# Side-chain changes in a nanobody against a Hyphomicrobiales helix-turn-helix protein

Our target was a helix-turn-helix protein from Hyphomicrobiales, or possibly one domain of it: MSKLTAFAKFRPSSGMTLDAVAEIFNVDRKTILRWETGETPLPLKRMGEFERVTGFPPHELRPDLASIFGPPTSRPSKLEKTA

The starting nanobody, numbered sequentially along its chain, was: QWQLVESGGGLVQAGGSLRLSCTASGFDFSTNLMGWYRQTAGNEREWVAFITDSGRATYADSVKGRFTISRDNAKNTVYLQMNSLKPEDTAVYYCATWARIRGIPGMYWGQGTPVTVSS

The predicted pose of the binder on its target:
């Protein structure tokens, strides 16, 4: 799971097959696999569709471009004070 | 408050037909993926069909050619037309959506409508 985007959660959580998701986005099943593994990034031209269908915001779908999509949130999940 | 309410289930003879309906409220589902799952006793829920906001449908192999999903966004309703029913189609049928509701993306379910197909 180390380099997966939020898109990788969509199909397994829904129980759909690769072919079923491919029909939804009108691409072949190998494209869905490449999107899920991160081999191919989600195309920016379709970002609105990805957000509508999957419910994930753009900064979770393309974290490599988070500075463009999301608020400039750089808050660490946890800060430790060292004395 | 969001809601998915199924109707149209019942008892039907093998070879017969049944039409399920699901009405949604409490969110703008006109842009959401809508669909149906089913569950038999002792088994996990099985995906049956999904339909996009634009009307693009996809089906599990076990129901292709027999079931048709459709939606009427003006009525906030999704339908499942089930034809050539078999005893193996006996299940509780759940309306479902993949959506972000109250900030949480995921699967959201109705309470189910039972369908029994007698031989």

Every structure and binding outcome here came from prediction, with nothing measured.

## N32W + T58W

The first design put tryptophans at binder N32 in CDR1 and T58 in CDR2. We couldn't say what either old residue touched, because the starting nanobody had no reliable placement on the target. The pair was predicted to be deleterious, so the start remained our baseline. The placement was still uncertain, leaving no contacts to explain why.

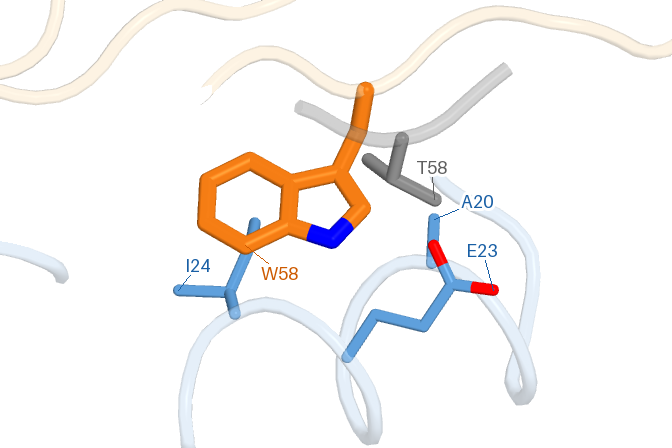
Binder change T58W is shown near target A20, E23 and I24, with the old side chain gray, the new one orange and the target residues blue. These views use one predicted model apiece and draw its polar contacts as dashes; the description keeps to bonds found in a majority of the models.

## T52I + R100Y

Next came T52I in the binder's CDR2 and R100Y in its CDR3, again with the old contacts unknown. Predicted affinity was about the same, and the baseline stayed. Trading a hydroxyl and a positive charge for more hydrophobic side chains left the binding geometry unresolved.

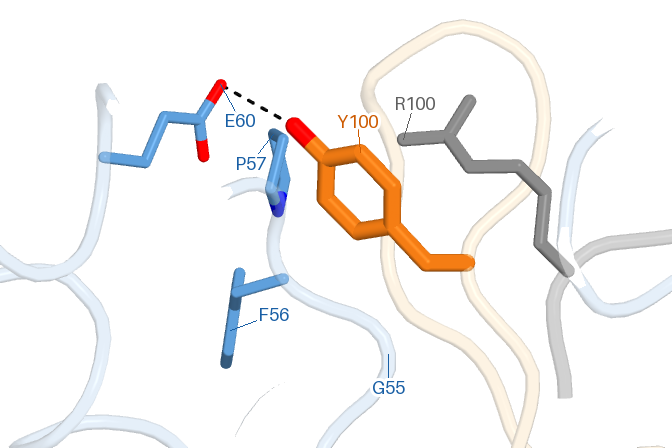
R100Y is shown with target G55, F56, P57 and E60, the old binder laid onto the new pose.

## A57N + R100Q

This design placed amides at binder A57 in CDR2 and R100 in CDR3, neither of which had contacts we could assign. The combination was predicted to be neutral and was set aside. The complex remained too uncertain to tell us what either amide did.

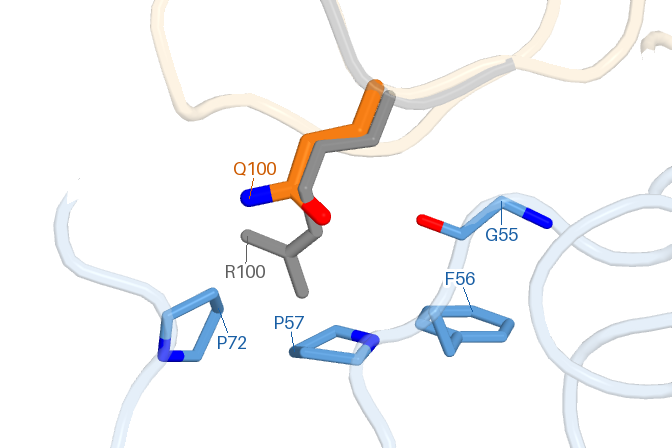
R100Q appears beside target G55, F56, P57 and P72, with the old binder superimposed on the new pose.

## M107I

Then came a single change in CDR3, where binder M107, its contacts likewise unknown, became isoleucine. This design was a better predicted binder and became the baseline.

Now we had a placement clear enough to read, yet I107 made no consistent contact with the target. Isoleucine is branched and less flexible than methionine, so it may have helped indirectly by steadying the loop.

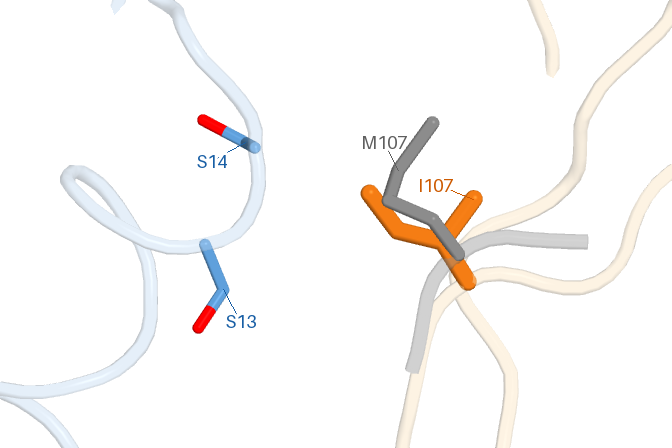
M107I is shown alongside target S13 and S14.

## R100I

In that baseline, binder R100 lay against target G55 and P57. When it alone became isoleucine, predicted affinity decreased, and the change was dropped.

I100 still met G55 and formed a backbone hydrogen bond to target S77, but no longer reached P57. Elsewhere, binder F27 picked up target L79, and binder R56 picked up E23 and N26. So added contacts were no guarantee of a gain. Perhaps this site suited a longer side chain with a polar tip.

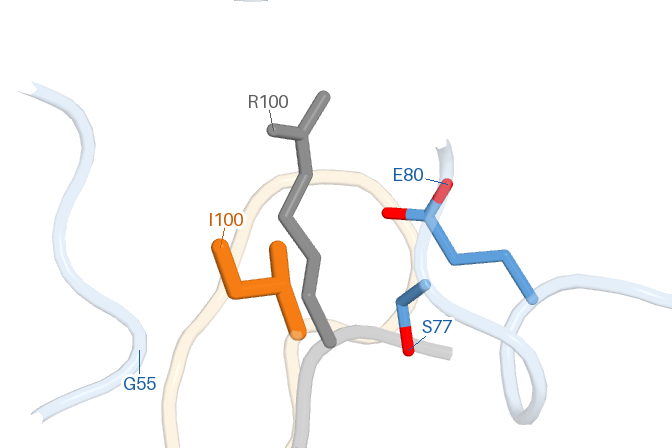
R100I is drawn with target G55, S77 and E80, the old binder overlaid on the new pose.

## A99L

Next door in CDR3, binder A99 only grazed target G55, and this design enlarged it to leucine. It came out behind in the prediction, so alanine stayed. L99 found no lasting partner on the target, and its bulk may simply have been awkward for the loop to accommodate.

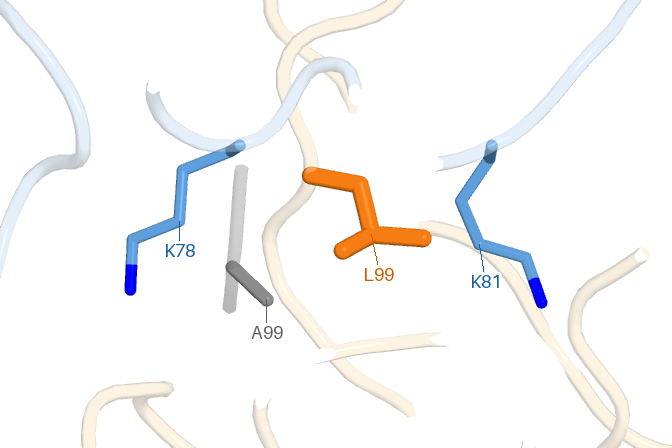
A99L is shown with target K78 and K81.

## L33I + R100L

Here two binder residues changed together: L33 in CDR1, which rested on target F10, became isoleucine, and R100, against G55 and P57, became leucine. The result was a far poorer predicted binder and was discarded.

The nanobody could no longer be placed reliably. Moving the branch point at position 33 might have spoiled the fit to F10, and leucine at 100 echoed the nonpolar isoleucine we had just seen there. This design couldn't separate those possibilities.

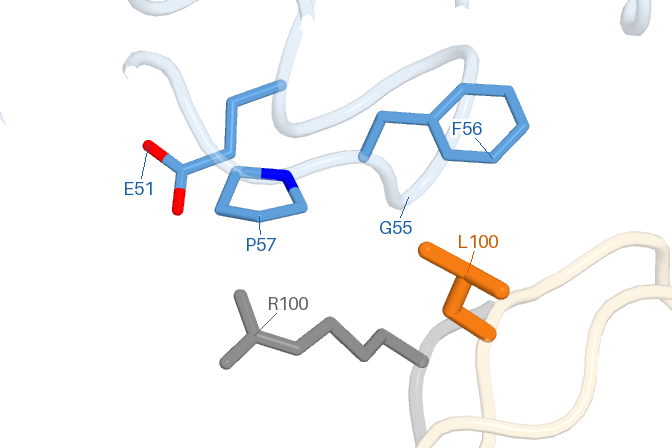
R100L appears with target E51, G55, F56 and P57.

## P105D

Binder P105 in CDR3 sat against the aromatic side chain of target F56. Replacing it with aspartate was predicted to be deleterious, and the baseline held. Again the placement became uncertain, so we had no new contacts to inspect. One plausible cost was bringing a charged group, which favors water, up to a hydrophobic surface.

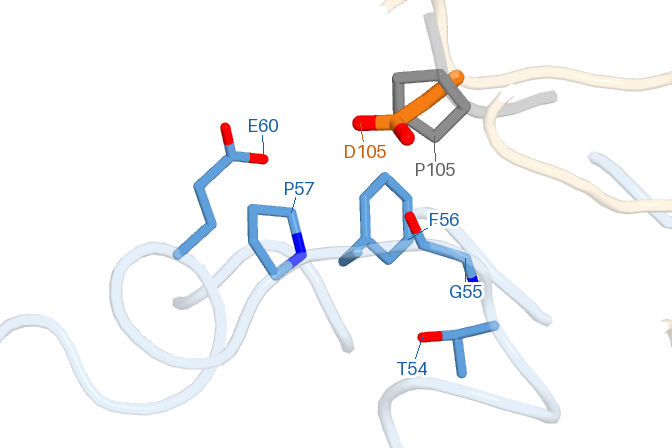
P105D is drawn among target T54, G55, F56, P57 and E60.

## I107H

Back at binder position 107, the isoleucine, which had no persistent target contact, became histidine. Predicted affinity decreased, so isoleucine was retained. H107 merely brushed target S13, which explained little. Taken with the methionine result, this suggested a preference for a branched, nonpolar side chain, possibly for the sake of the binder's own structure.

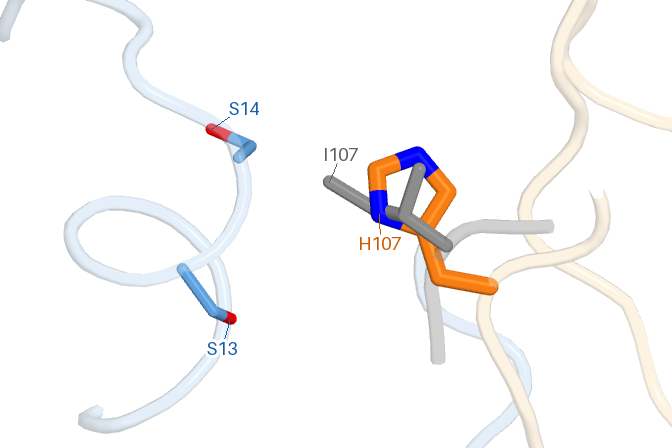
I107H is shown next to target S13 and S14.

## T58V + R100Q

Binder T58 nestled against target A20, E23 and I24 and hydrogen-bonded to E23. It became valine, while R100, still against G55 and P57, became glutamine. This design came out ahead in the prediction, and both changes entered the baseline.

V58 kept the same neighbors on the target helix without the hydrogen bond. Q100 kept P57 and hydrogen-bonded to the G55 backbone, while binder L33 gained contact with target I24 and binder T52 lost it. Valine has threonine's shape with a methyl in place of the hydroxyl, which may have suited nonpolar A20 and I24. Glutamine offered reach and an uncharged polar tip. But neither change was tested alone, so we couldn't divide the credit.

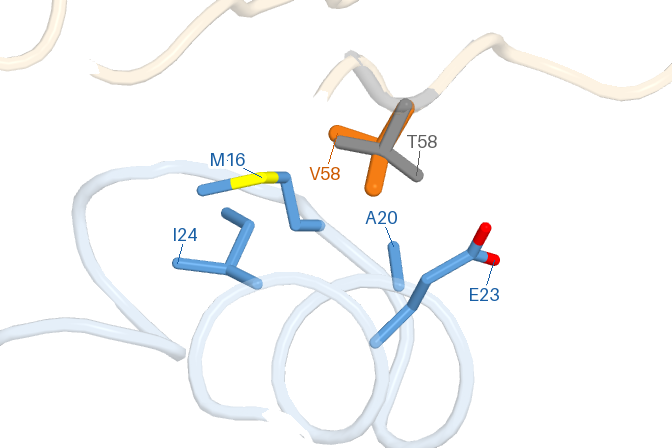
T58V is shown with target M16, A20, E23 and I24, the old binder laid onto the new pose.

## T31D + R56K

Binder T31 in CDR1 touched target R52, and binder R56 in CDR2 touched target I24. With aspartate and lysine in their respective places, predicted affinity was essentially unchanged, and neither was kept.

D31 still lay against R52, but formed no salt bridge despite the opposite charges. K56 contacted E23 and I24 and hydrogen-bonded to the E23 backbone, and binder T52 regained I24. The new hydrogen bond may have done little more than replace one with water.

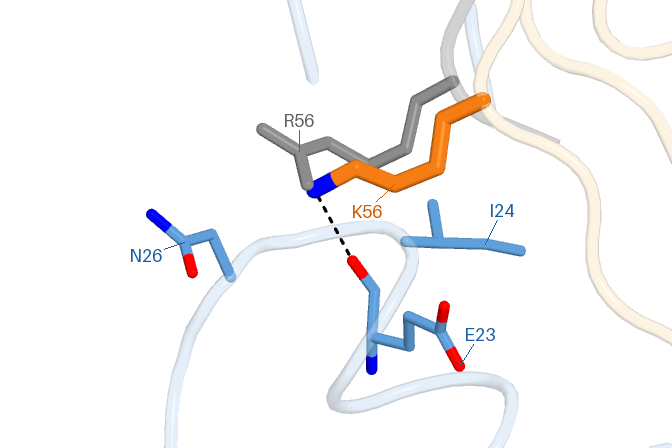
R56K appears beside target E23, I24 and N26.

## D28E + D53P

This design changed two binder aspartates. D28 in CDR1, with no regular target partner, became glutamate, and D53 in CDR2, which formed a salt bridge with target R52, became proline. It was a poorer predicted binder and went no further.

E28 remained unengaged, P53 only skimmed R52, and binder L33 lost target I24. The missing salt bridge was the likeliest cause, although proline could also have distorted the loop, and D28E couldn't be excluded.

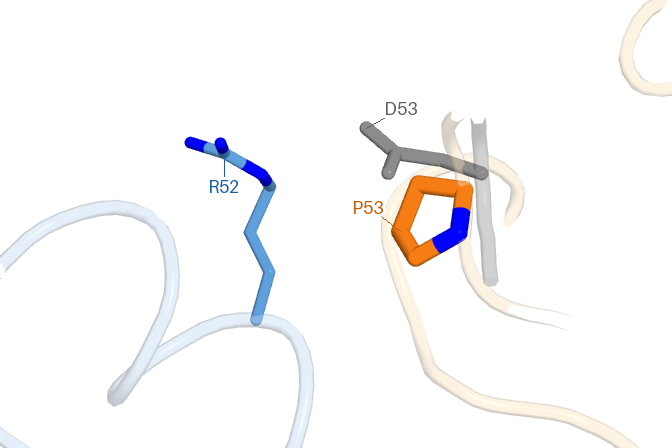
D53P is shown with target R52.

## V58A + P105Y

Next, binder V58, against target A20, E23 and I24, shrank to alanine, while P105, against F56 and P57, grew to tyrosine. Predicted affinity decreased sharply, and the baseline stood.

A58 kept the same partners. Y105 lay along T54, G55 and F56 and hydrogen-bonded to the T54 backbone. Binder R56 traded I24 for a salt bridge with E23 and a hydrogen bond to N26, binder T52 gained I24, and Q100 lost its bond to G55. Those contacts hardly explained so large a drop. Alanine may have filled its site too loosely, or tyrosine may have crowded CDR3.

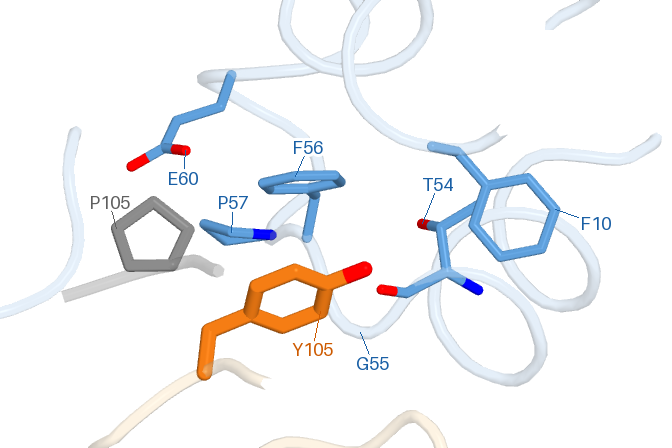
P105Y is drawn with target F10, T54, G55, F56, P57 and E60.

## W98I

Binder W98 in CDR3 spread across target F10, S13, S14 and T54. Exchanging it for the smaller isoleucine was predicted to be beneficial, and this became our baseline.

I98 kept F10 and T54 and let go of the serines. Over in CDR2, binder T52 gained target I24 and R56 gained E23. One reading was that a compact hydrophobic side chain served F10 well enough while letting the rest of the nanobody settle more comfortably.

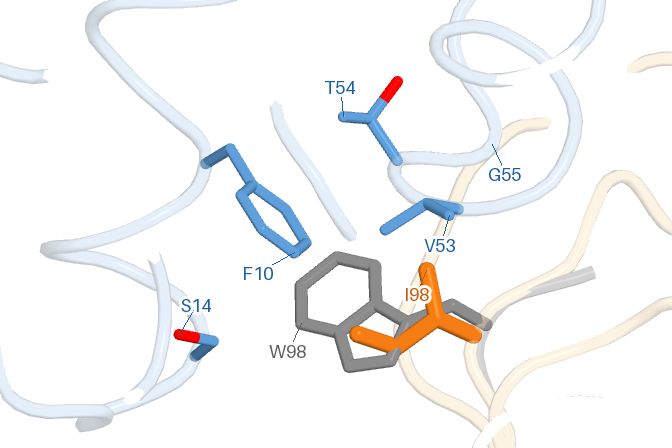
W98I is shown with target F10, S14, V53, T54 and G55, the old binder superimposed on the new pose.

## G106W

Binder G106 in CDR3 had no sustained contact with the target. With tryptophan there, the design came out far behind in the prediction and was dropped.

W106 found no stable partner either. The nanobody shifted, separating binder L33 from target I24, R56 from E23, and I98 from T54. Glycine takes little room and allows unusual backbone angles, and the loop may have depended on either property.

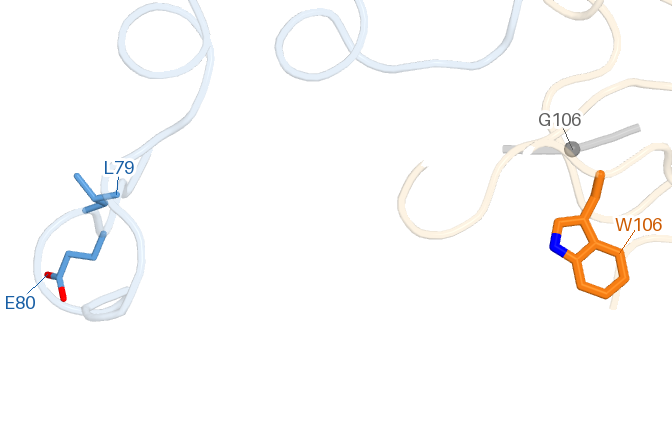
G106W appears with target L79 and E80.

## G106F

The same binder glycine, still without a target partner, then became phenylalanine. This was a poorer predicted binder, so G106 remained.

F106 made no consistent contact, the nanobody moved, and the same contacts disappeared as with tryptophan. This time binder I98 gained target S14 and P105 gained S13. The milder penalty for the smaller ring was consistent with crowding, though a backbone requirement for glycine remained possible.

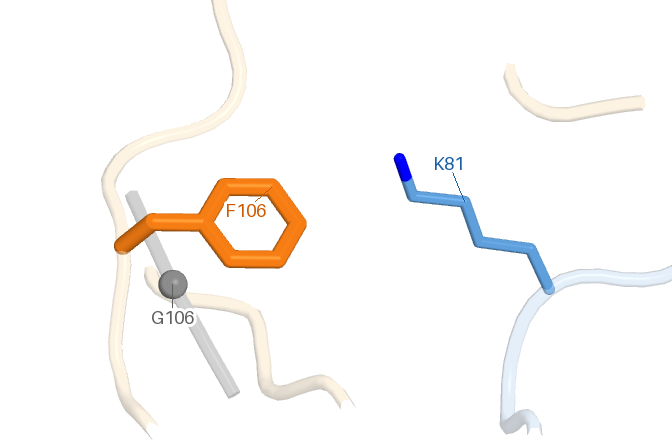
G106F is drawn with target K81, the old binder overlaid on the new pose.

## P105N + I107V

Binder P105, resting on target F56, became asparagine, and I107, by now lightly touching S13 and S14, became valine. Predicted affinity increased, and both changes were carried forward.

N105 kept F56 and hydrogen-bonded to the T54 backbone, while V107 still just grazed the serines. Meanwhile binder R56 lost E23, I98 lost T54, and Q100 lost its hydrogen bond to G55. Asparagine may have supplied a backbone partner without aspartate's charge or tyrosine's bulk, and valine preserved the branched, nonpolar character at 107. Either change, or both, could have produced the gain.

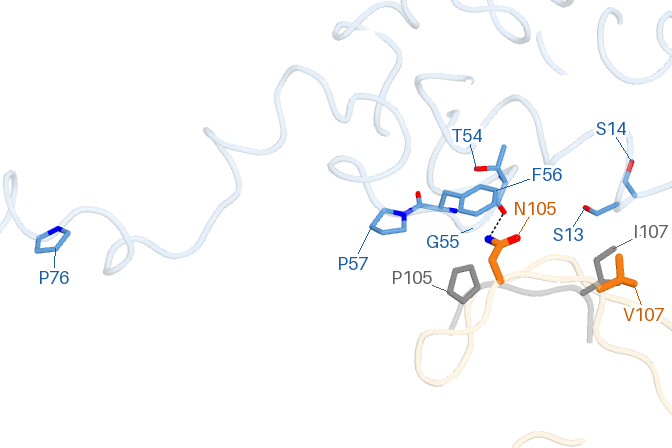
P105N + I107V is shown with target S13, S14, T54, G55, F56, P57 and P76.

## T58V + W98I + R100Q + P105N + M107V

That last design was the best overall, a far better predicted binder than the start, with a confidently modelled interface. Its sequence was: QWQLVESGGGLVQAGGSLRLSCTASGFDFSTNLMGWYRQTAGNEREWVAFITDSGRAVYADSVKGRFTISRDNAKNTVYLQMNSLKPEDTAVYYCATIAQIRGINGVYWGQGTPVTVSS

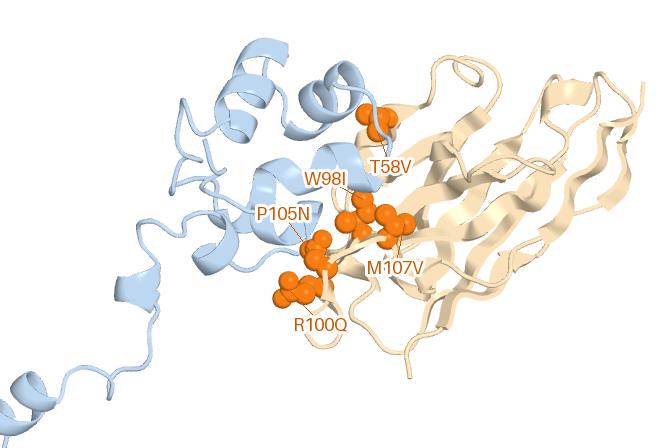
The whole final complex is shown with the target pale blue, the binder pale orange and the side chains that differ from the start as orange spheres.

So what did this target want from a binder? The predictions favored a largely hydrophobic center, with medium-sized aliphatic side chains at key positions. Binder L33 and I98 met target F10, with I98 also reaching S14. V58 covered A20, E23 and I24, and binder L33, T52 and R56 gathered around that same I24. Binder aromatics, never varied here, extended the surface: F50 met M16, framework W47 met G15, M16 and A20, and framework Y37 lay against S14 and hydrogen-bonded to its backbone.

Around that center, the predictions favored well-placed polar groups: an acid at binder 53 to pair with target R52, which T31 also touched, and a small neutral amide at 105 for target F56 and the T54 backbone. They also favored alanine at 99, glycine at 106 and a branched nonpolar residue at 107, despite little direct contact. Glutamine at 100 belonged to a favorable pair, though its hydrogen bond didn't persist.

The predictions argued against bulk at 98, 99 or 106, isoleucine at 100, aspartate at 105, and methionine or histidine at 107. With less certainty, because the changes came in pairs, they also disfavored disturbing L33, removing the D53 salt bridge, putting tyrosine at 105, or making position 58 much smaller or larger than valine.